An arginine on a loop of the target, a cold shock domain-containing protein from Nocardia panacis, sits between the heavy (VH) and light (VL) chains of an antibody Fv, with an aspartate from each chain meeting its charge. All the structures and binding effects described here come from computer prediction, and none from an experiment.

Target sequence: MATGTVWRWKPRNGTGVIKLDDADGTLVWFHLSNARGDLDIATIAEGLSVDVDVDAIPQGEYTCRARSVHRRN

Starting Fv: VH: QVQLVQSGAEVKKPGASVKVSCKASGYTFTGYDLHWVRQAPGQRLEWMGDIEVGAGQAGYNQKFKGRVTITRDTSASTAYMELSSLRSEDTAVYYCARGGIGRFDSWGQGTLVTVSS VL: DIVMTQSPLSLPVTPGEPASISCRSRQSLLYQSENMYLAWYLQKPGQSPQLLIYKVSNRASGVPDRFSGSGSGTDFTLKISRVEAEDVGVYYCFQEDDDTDTFGGGTKLEIK

Predicted structure:
Amino acid sequence: MATGTVWRWKPRNGTGVIKLDDADGTLVWFHLSNARGDLDIATIAEGLSVDVDVDAIPQGEYTCRARSVHRRN
Amino acid sequence: QVQLVQSGAEVKKPGASVKVSCKASGYTFTGYDLHWVRQAPGQRLEWMGDIEVGAGQAGYNQKFKGRVTITRDTSASTAYMELSSLRSEDTAVYYCARGGIGRFDSWGQGTLVTVSS
Amino acid sequence: DIVMTQSPLSLPVTPGEPASISCRSRQSLLYQSENMYLAWYLQKPGQSPQLLIYKVSNRASGVPDRFSGSGSGTDFTLKISRVEAEDVGVYYCFQEDDDTDTFGGGTKLEIK
Repeated sequence: MATGTVWRWKPRNGTGVIKLDDADGTLVWFHLSNARGDLDIATIAEGLSVDVDVDAIPQGEYTCRARSVHRRN
Repeated sequence: QVQLVQSGAEVKKPGASVKVSCKASGYTFTGYDLHWVRQAPGQRLEWMGDIEVGAGQAGYNQKFKGRVTITRDTSASTAYMELSSLRSEDTAVYYCARGGIGRFDSWGQGTLVTVSS
Repeated sequence: DIVMTQSPLSLPVTPGEPASISCRSRQSLLYQSENMYLAWYLQKPGQSPQLLIYKVSNRASGVPDRFSGSGSGTDFTLKISRVEAEDVGVYYCFQEDDDTDTFGGGTKLEIK
């Protein structure tokens, strides 16, 4: 699991982007269906700290997408 | 090459519905959002809504709340926009567009919908 | 909705001269970590819109380098360093939001 921050959140589509804490600030696309625990449409927001399981599968212009996203304590 | 080909022009009476199609090719259809934008004669471009094609989750401009439905058929690589309870002010050219990060990078040719009695 | 206001509404330009188009948002477009989802489109007569600039200053593929975008917060500018006849049409600024996307009112660029 990698660590990062919700960089963008679009509740209208249930889609967002996580910026990883890595040196490059890797952008990881996610959909609400990838959210776990108490993460849902109302609890996800920009700036939220998360743990993410990253897939190197492209989504649109993003090179990676999330397999799962968890709130980080 | 990315292409978005829309259905042909339509003439409708007030109170009717219209469903415009947008067939995508040249890219992975389920990997991108698809947007609908309209332009009434002499007016600015107006965003109507979008769909995250993979999951089929649509979002809408509240101006059209309850009248617009955006769907897709992934097996046909085609998105649809249906606008109900048509009024004369819905006369416009309707565009589909592929969404990128902060942009619409490919547009359909437009579909003229005329609402007149 | 984030209201986008463009000026001027009409911009007559002599070929070869520079042009500048302003776009002002009613509220800041600055997202976390300096992201601003501001784009510019050109709609040539009788055509679909085409992307010129995205994320304030990035040129879309195939767009000549005489087009440049700048700005921050609420104030954004599209510049054409040397206008050509093919540049005529209506220019729209656009913002992408997490709720509703909006376009500016347009600026009609004309050759005088």

Numbering runs sequentially along each chain. Antibody residues carry VH or VL, and residues without a chain label belong to the target.

The arginine is R12, which forms salt bridges with VH D50 and VL D101 and rests against framework residue VH W47. The site also includes a strand carrying W7, R8 and K10, an aromatic patch at W29 and H31, and a loop from Q59 to Y62. Each variant is built on the baseline, the best design so far, and compared with it.

## Variant 1: VL D101→N

VL D101→N is predicted to destabilize the complex severely. The original aspartate, in CDR-L3, forms a salt bridge with R12, and with asparagine there the model cannot place the antibody reliably. Asparagine has nearly the same shape but no charge, which suggests that the charge is what matters. The starting design remains the baseline.

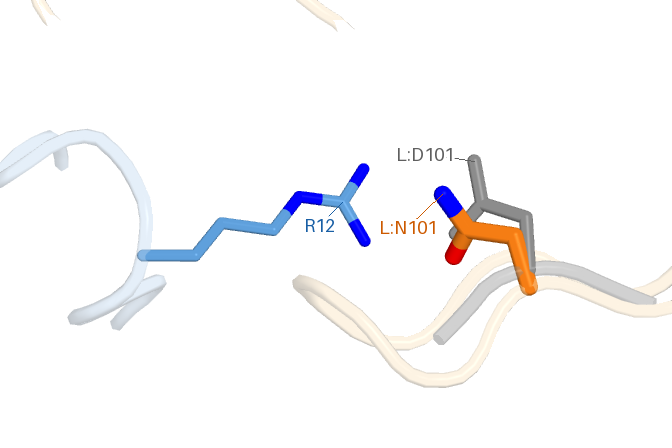
VL D101→N beside target R12, with the variant laid onto the earlier design's pose; close-ups show the old side chain in gray, the new one in orange and target residues in blue. The close-ups each come from a single predicted structure, whose polar contacts are dashed; the text counts only contacts that most of the models share.

## Variant 2: VL D98→F

With VL D98→F, the design ranks lower. The CDR-L3 aspartate lies against K10, whereas the phenylalanine leans on P11. Elsewhere, K10 gains salt bridges to VH D33 and VH D50, while VH E52 leaves W29 and VH Q57 loses a backbone hydrogen bond to N13. An aromatic ring can suit a proline, but here it may not repay the loss of an acid beside a basic stretch. The aspartate stays.

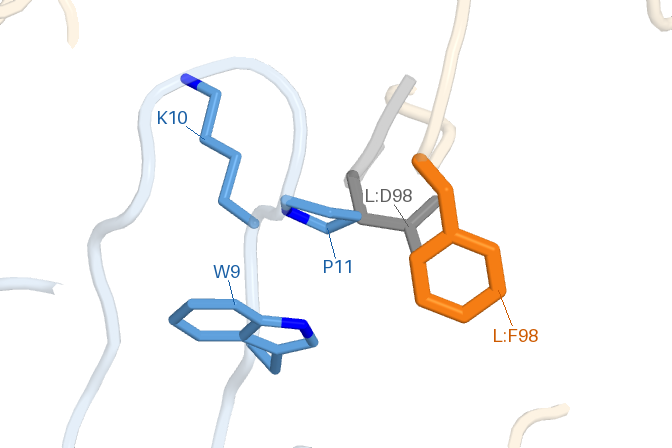
VL D98→F with target W9, K10 and P11.

## Variant 3: VL Y31→T

VL Y31→T leaves the ranking about where it was. Both side chains only graze E46 from CDR-L1, so the tyrosine ring probably contributes little. Nearby, VL S33 gains a hydrogen bond to the W7 backbone and VL D98 loses touch with K10, while VH Q57 shifts a hydrogen bond from the backbone of N13 to that of R12. The baseline is unchanged.

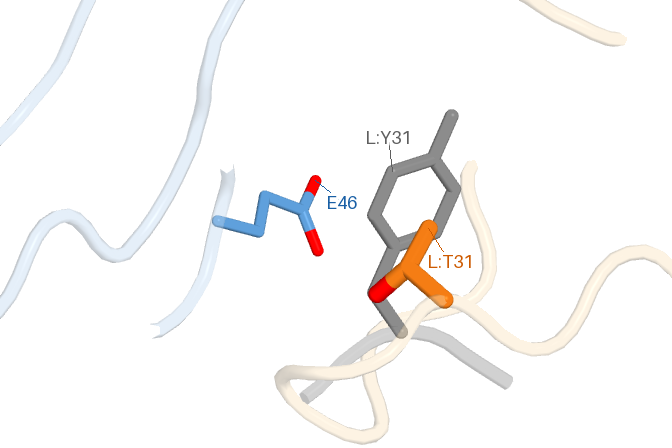
VL Y31→T with target E46.

## Variant 4: VL D101→Q

The mutation VL D101→Q ranks far lower. In place of the complex with its salt bridge to R12, the prediction offers no dependable arrangement. Glutamine reaches farther than asparagine and can also form hydrogen bonds, yet neither amide substitutes for aspartate. Both results point to a need for negative charge here, and VL D101 is retained.

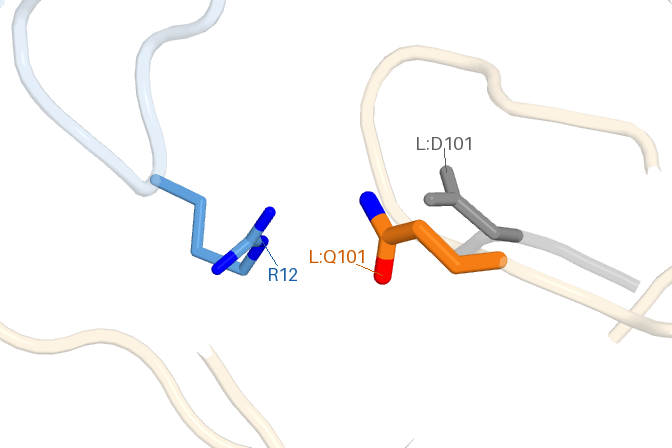
VL D101→Q with target R12.

## Variant 5: VH A55→Y

VH A55→Y is predicted to stabilize the complex. From CDR-H2, alanine reaches only H31. Tyrosine lies against W29, H31 and S33, and forms hydrogen bonds with S33 and R65. The likely explanation is that a large ring covers the aromatic patch while its hydroxyl finds polar partners at the rim. This variant becomes the baseline.

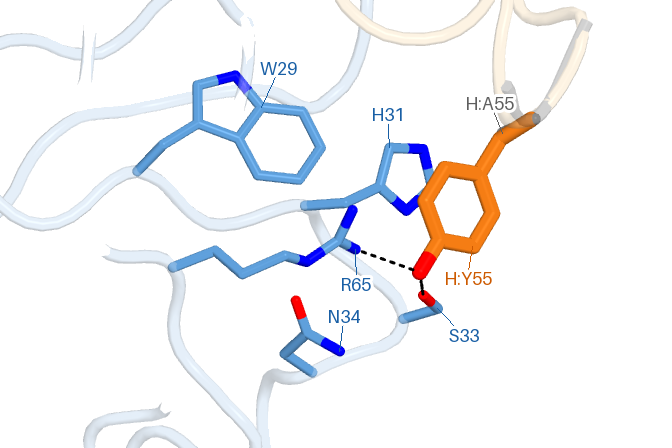
VH A55→Y with target W29, H31, S33, N34 and R65.

## Variant 6: VL Q32→K

Introducing VL Q32→K gives a design that ranks higher. In the current baseline, this CDR-L1 glutamine simply rests against E46. Lysine keeps that contact, adds a salt bridge to E46 and donates a hydrogen bond to the W9 backbone. A positive charge plausibly suits this acidic spot on an otherwise basic side of the site.

Other contacts move too. VH I101 settles against W7 and R8, and VH Q57 bonds to the R12 backbone, while contacts from VH G31 to Q59, VH E52 to W29 and VH Y55 to S33 are lost. The gain may therefore not be purely local. VL K32 joins VH Y55 in the baseline.

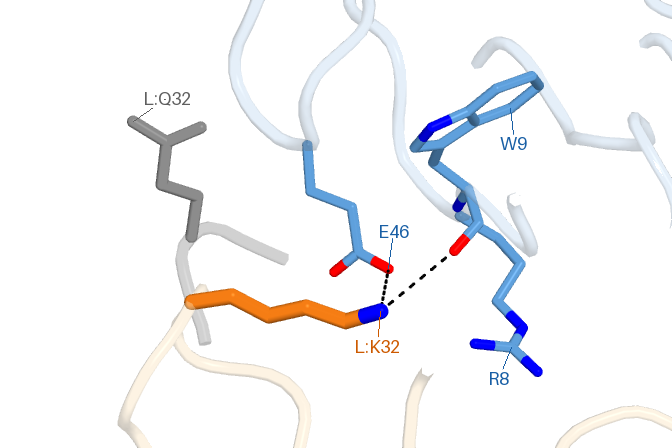
VL Q32→K with target R8, W9 and E46, with the old binder laid onto the new pose.

## Variant 7: VH I101→R

For VH I101→R, the prediction is a strongly destabilized complex. The CDR-H3 isoleucine nestles against W7 and R8, but the arginine variant has no well-defined binding position. Exchanging a compact hydrophobic group for a long, charged one probably spoils the fit against tryptophan and brings positive charge near R8. Isoleucine is kept.

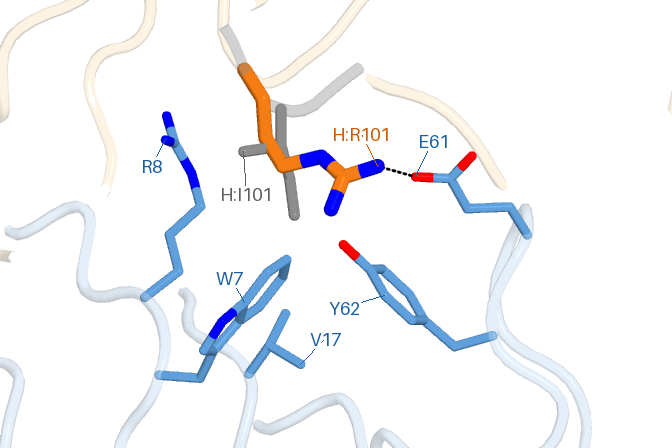
VH I101→R with target W7, R8, V17, E61 and Y62.

## Variant 8: VL D99→L

VL D99→L makes little difference to the ranking. Aspartate and leucine alike only brush R12. Although it lies in the same loop as VL D101, this acid appears dispensable, so being near an arginine does not by itself make a charge useful. The mutation is not carried forward.

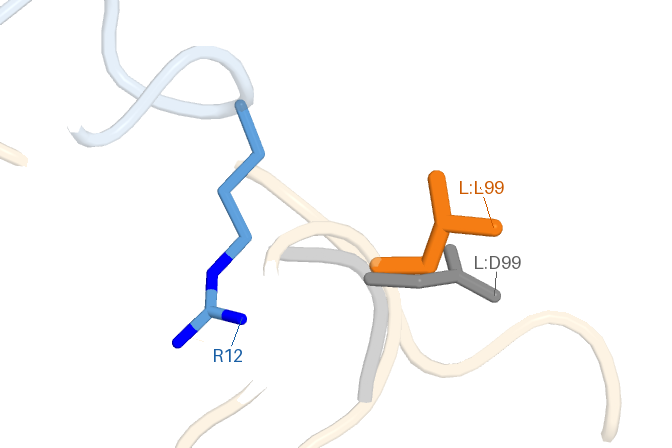
VL D99→L with target R12.

## Variant 9: VH Q57→T / VL Y31→T / VL S33→T

Together, VH Q57→T / VL Y31→T / VL S33→T are predicted to stabilize the complex. In CDR-H2, VH T57 keeps the glutamine's contact and backbone hydrogen bond with N13, but gives up the bond to the R12 backbone. VL T31 grazes E46, where the tyrosine had no steady contact. VL T33 trades the serine's hydrogen bond to E46 for one to the W7 backbone, and lies against both W7 and E46.

VH I101 also gains a backbone hydrogen bond to E61, while VL K32 loses its contacts with W9 and E46. Threonine's extra methyl group may help VL T33 fit against W7, but the benefit cannot be assigned to any one mutation, and VL Y31→T alone was neutral on an earlier baseline. All three enter the baseline.

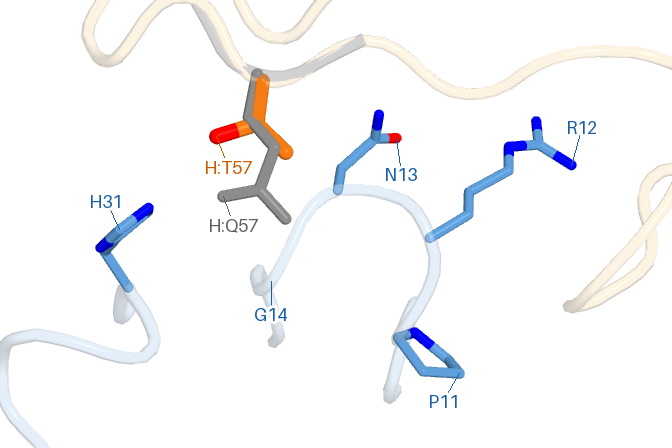
VH Q57→T with target P11, R12, N13, G14 and H31.

## Variant 10: VH G31→R / VH I101→R / VL E96→S

The combination VH G31→R / VH I101→R / VL E96→S ranks much lower. In the baseline, VH G31 forms a backbone hydrogen bond with G60, VH I101 contacts W7, Y62 and E61, and VL E96 forms a salt bridge with R8. The variant's placement is too uncertain to read new contacts from. Every mutation makes the antibody more positive against a largely basic site, but VH I101→R could account for the drop by itself. None is adopted.

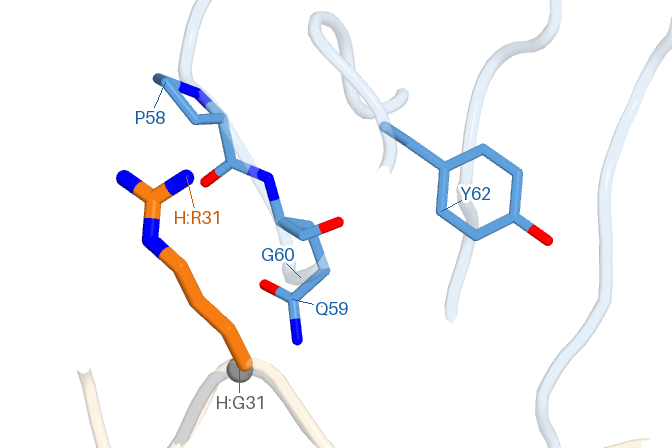
VH G31→R with target P58, Q59, G60 and Y62, with the variant laid onto the earlier design's pose.

## Variant 11: VH E52→S / VH G99→E / VL D99→L

A destabilized complex is predicted for VH E52→S / VH G99→E / VL D99→L. The CDR-H2 glutamate lies against N13 and T15, whereas the shorter serine only skims them, along with W29 and H31. VH E99 makes faint contact with K10, where glycine had no steady partner. VL L99 preserves the aspartate's hydrogen bond to R12, which uses the antibody backbone.

Hydrogen bonds rearrange around Q59, N13 and H31, and VH Y55 loses its bond to R65. Looser packing at VH S52 is a possible cause, though this variant cannot separate the mutations. The baseline stands.

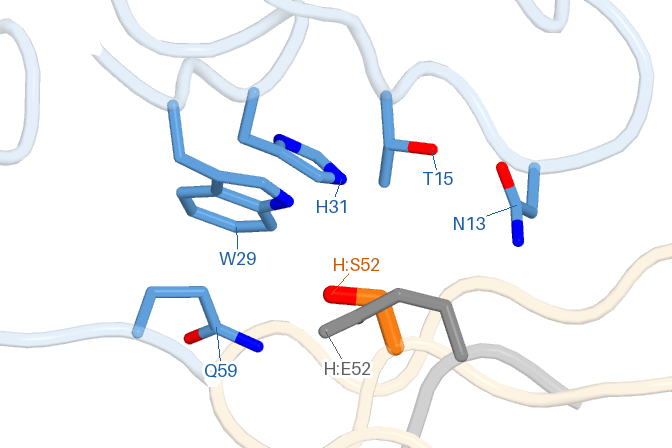
VH E52→S with target N13, T15, W29, H31 and Q59.

## Variant 12: VH G54→L

After VH G54→L, predicted stability is essentially unchanged. Glycine has no steady target contact, and leucine reaches W29 from CDR-H2. However, the neighboring VH Y55 loses its hydrogen bond to R65, so the gain and loss may cancel. Glycine remains in the baseline.

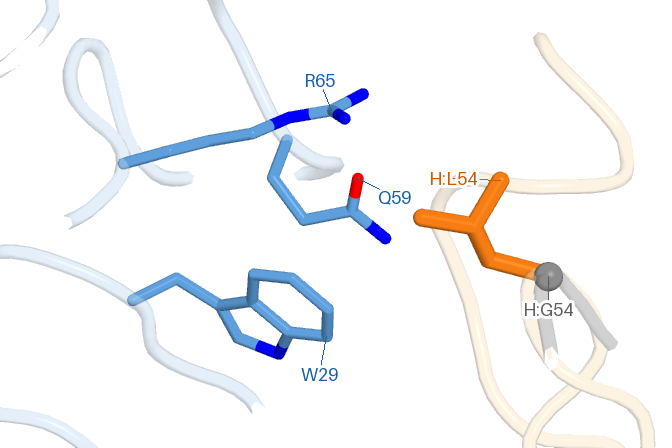
VH G54→L with target W29, Q59 and R65.

## Variant 13: VH E52→S

On its own, VH E52→S ranks far lower. Close contact with N13 and T15 again gives way to glancing contact. VH I101 also loses its backbone hydrogen bond to E61, and VH D105 ends up near that like-charged residue. Serine seems too short to fill the glutamate's place. The drop is larger than in variant 11, so the accompanying mutations there may have compensated, though the contacts do not show clearly how. VH E52 stays.

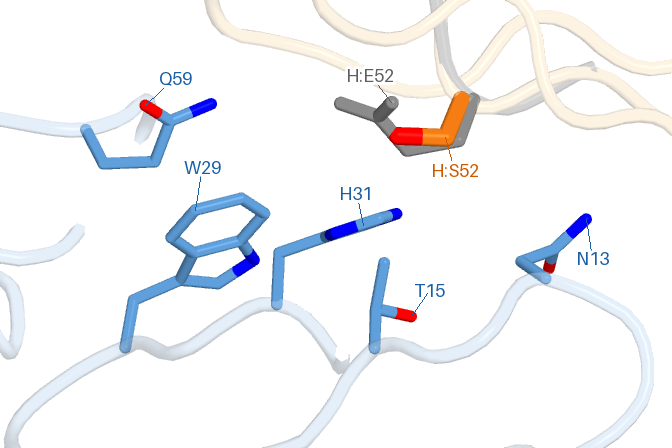
VH E52→S with target N13, T15, W29, H31 and Q59.

## Variant 14: VH G31→R / VH I101→R / VL D99→L

VH G31→R / VH I101→R / VL D99→L is predicted to destabilize the complex greatly. VH R31 keeps the backbone bond to G60 and adds contact and a backbone bond with Q59, while VL L99 keeps its bond to R12. VH R101 only brushes E61 and Y62, without the isoleucine's contact with W7 or backbone bond to E61. Among other shifts, VH Y55 lets go of R65. Given variant 7, VH R101 is the likeliest cause, and the baseline is retained.

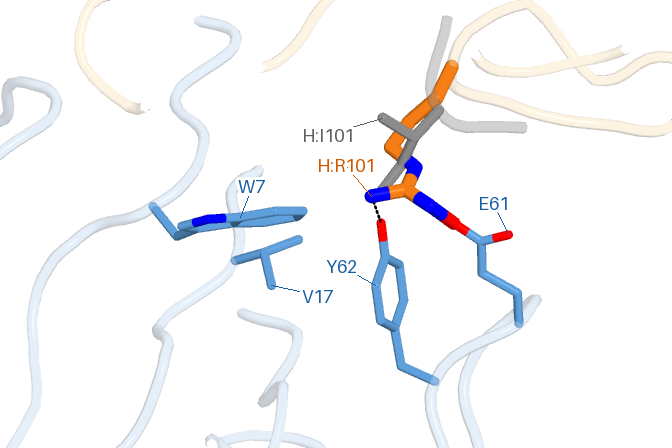
VH I101→R with target W7, V17, E61 and Y62.

## Variant 15: VH G54→L / VH I101→R / VL M36→I

With VH G54→L / VH I101→R / VL M36→I, the design ranks much lower. VH L54 again reaches W29 while VH Y55 loses R65, and neither VL M36 nor its replacement has steady target contact. VH R101 forms a hydrogen bond with Y62 but gives up the isoleucine's aromatic packing and its bond to E61. VL T31 and VL T33 gain hydrogen bonds to E46, which apparently cannot make up for that loss. These mutations are set aside.

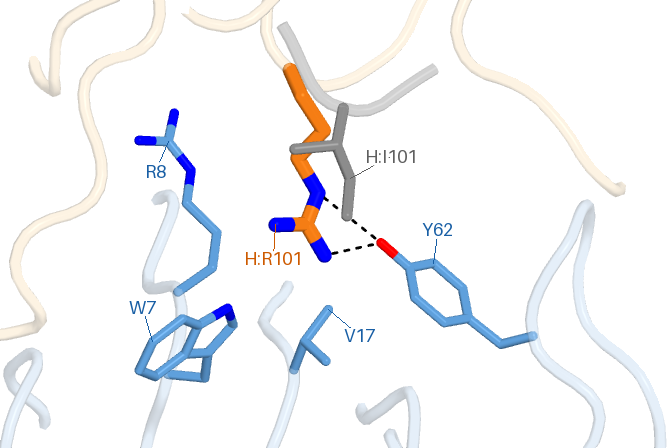
VH I101→R with target W7, R8, V17 and Y62.

## The resulting design

The best design is variant 9, carrying VH A55→Y / VH Q57→T / VL Y31→T / VL Q32→K / VL S33→T. It ranks far higher than the starting Fv, and its interface is predicted with confidence.

Final Fv: VH: QVQLVQSGAEVKKPGASVKVSCKASGYTFTGYDLHWVRQAPGQRLEWMGDIEVGYGTAGYNQKFKGRVTITRDTSASTAYMELSSLRSEDTAVYYCARGGIGRFDSWGQGTLVTVSS VL: DIVMTQSPLSLPVTPGEPASISCRSRQSLLTKTENMYLAWYLQKPGQSPQLLIYKVSNRASGVPDRFSGSGSGTDFTLKISRVEAEDVGVYYCFQEDDDTDTFGGGTKLEIK

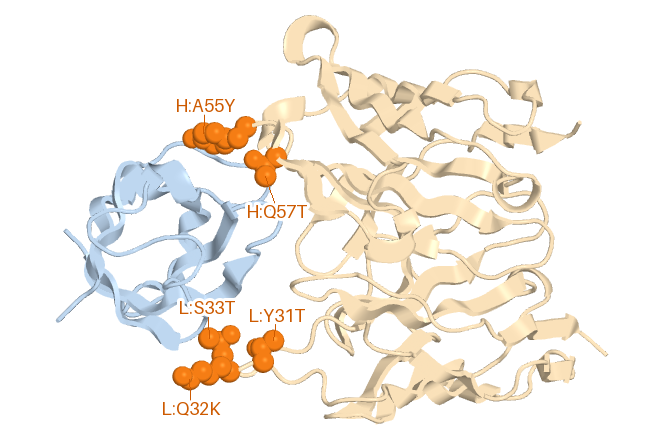
The whole final complex, with the target in pale blue, the antibody in pale orange and side chains that differ from the start as orange spheres.

## What this target wants

The predictions favor acids facing the target's basic residues: VL D101 and VH D50 at R12, VH D33 and VH D50 at K10, and VL E96 at R8. The evidence is strongest for VL D101, while the others are supported mainly by their modelled contacts. Positive charge fits near acidic residues, as with VH R103 at E61. VL K32 is also favored, although its salt bridge to E46 does not persist in the final model.

The aromatic surfaces are predicted to prefer close packing, with a hydrophobic VH I101 against W7 and Y62, and a large ring with a polar tip, VH Y55, across W29 and H31 toward R65. VH E52 supplies reach to N13 and T15, and the threonines at VH 57, VL 31 and VL 33 are favored as a set. VL 31, VL 99 and VH 54 tolerate the substitutions tried.

The changes to avoid, according to the predictions, are a neutral amide at VL 101, arginine at VH 101, serine at VH 52 and, less severely, phenylalanine at VL 98.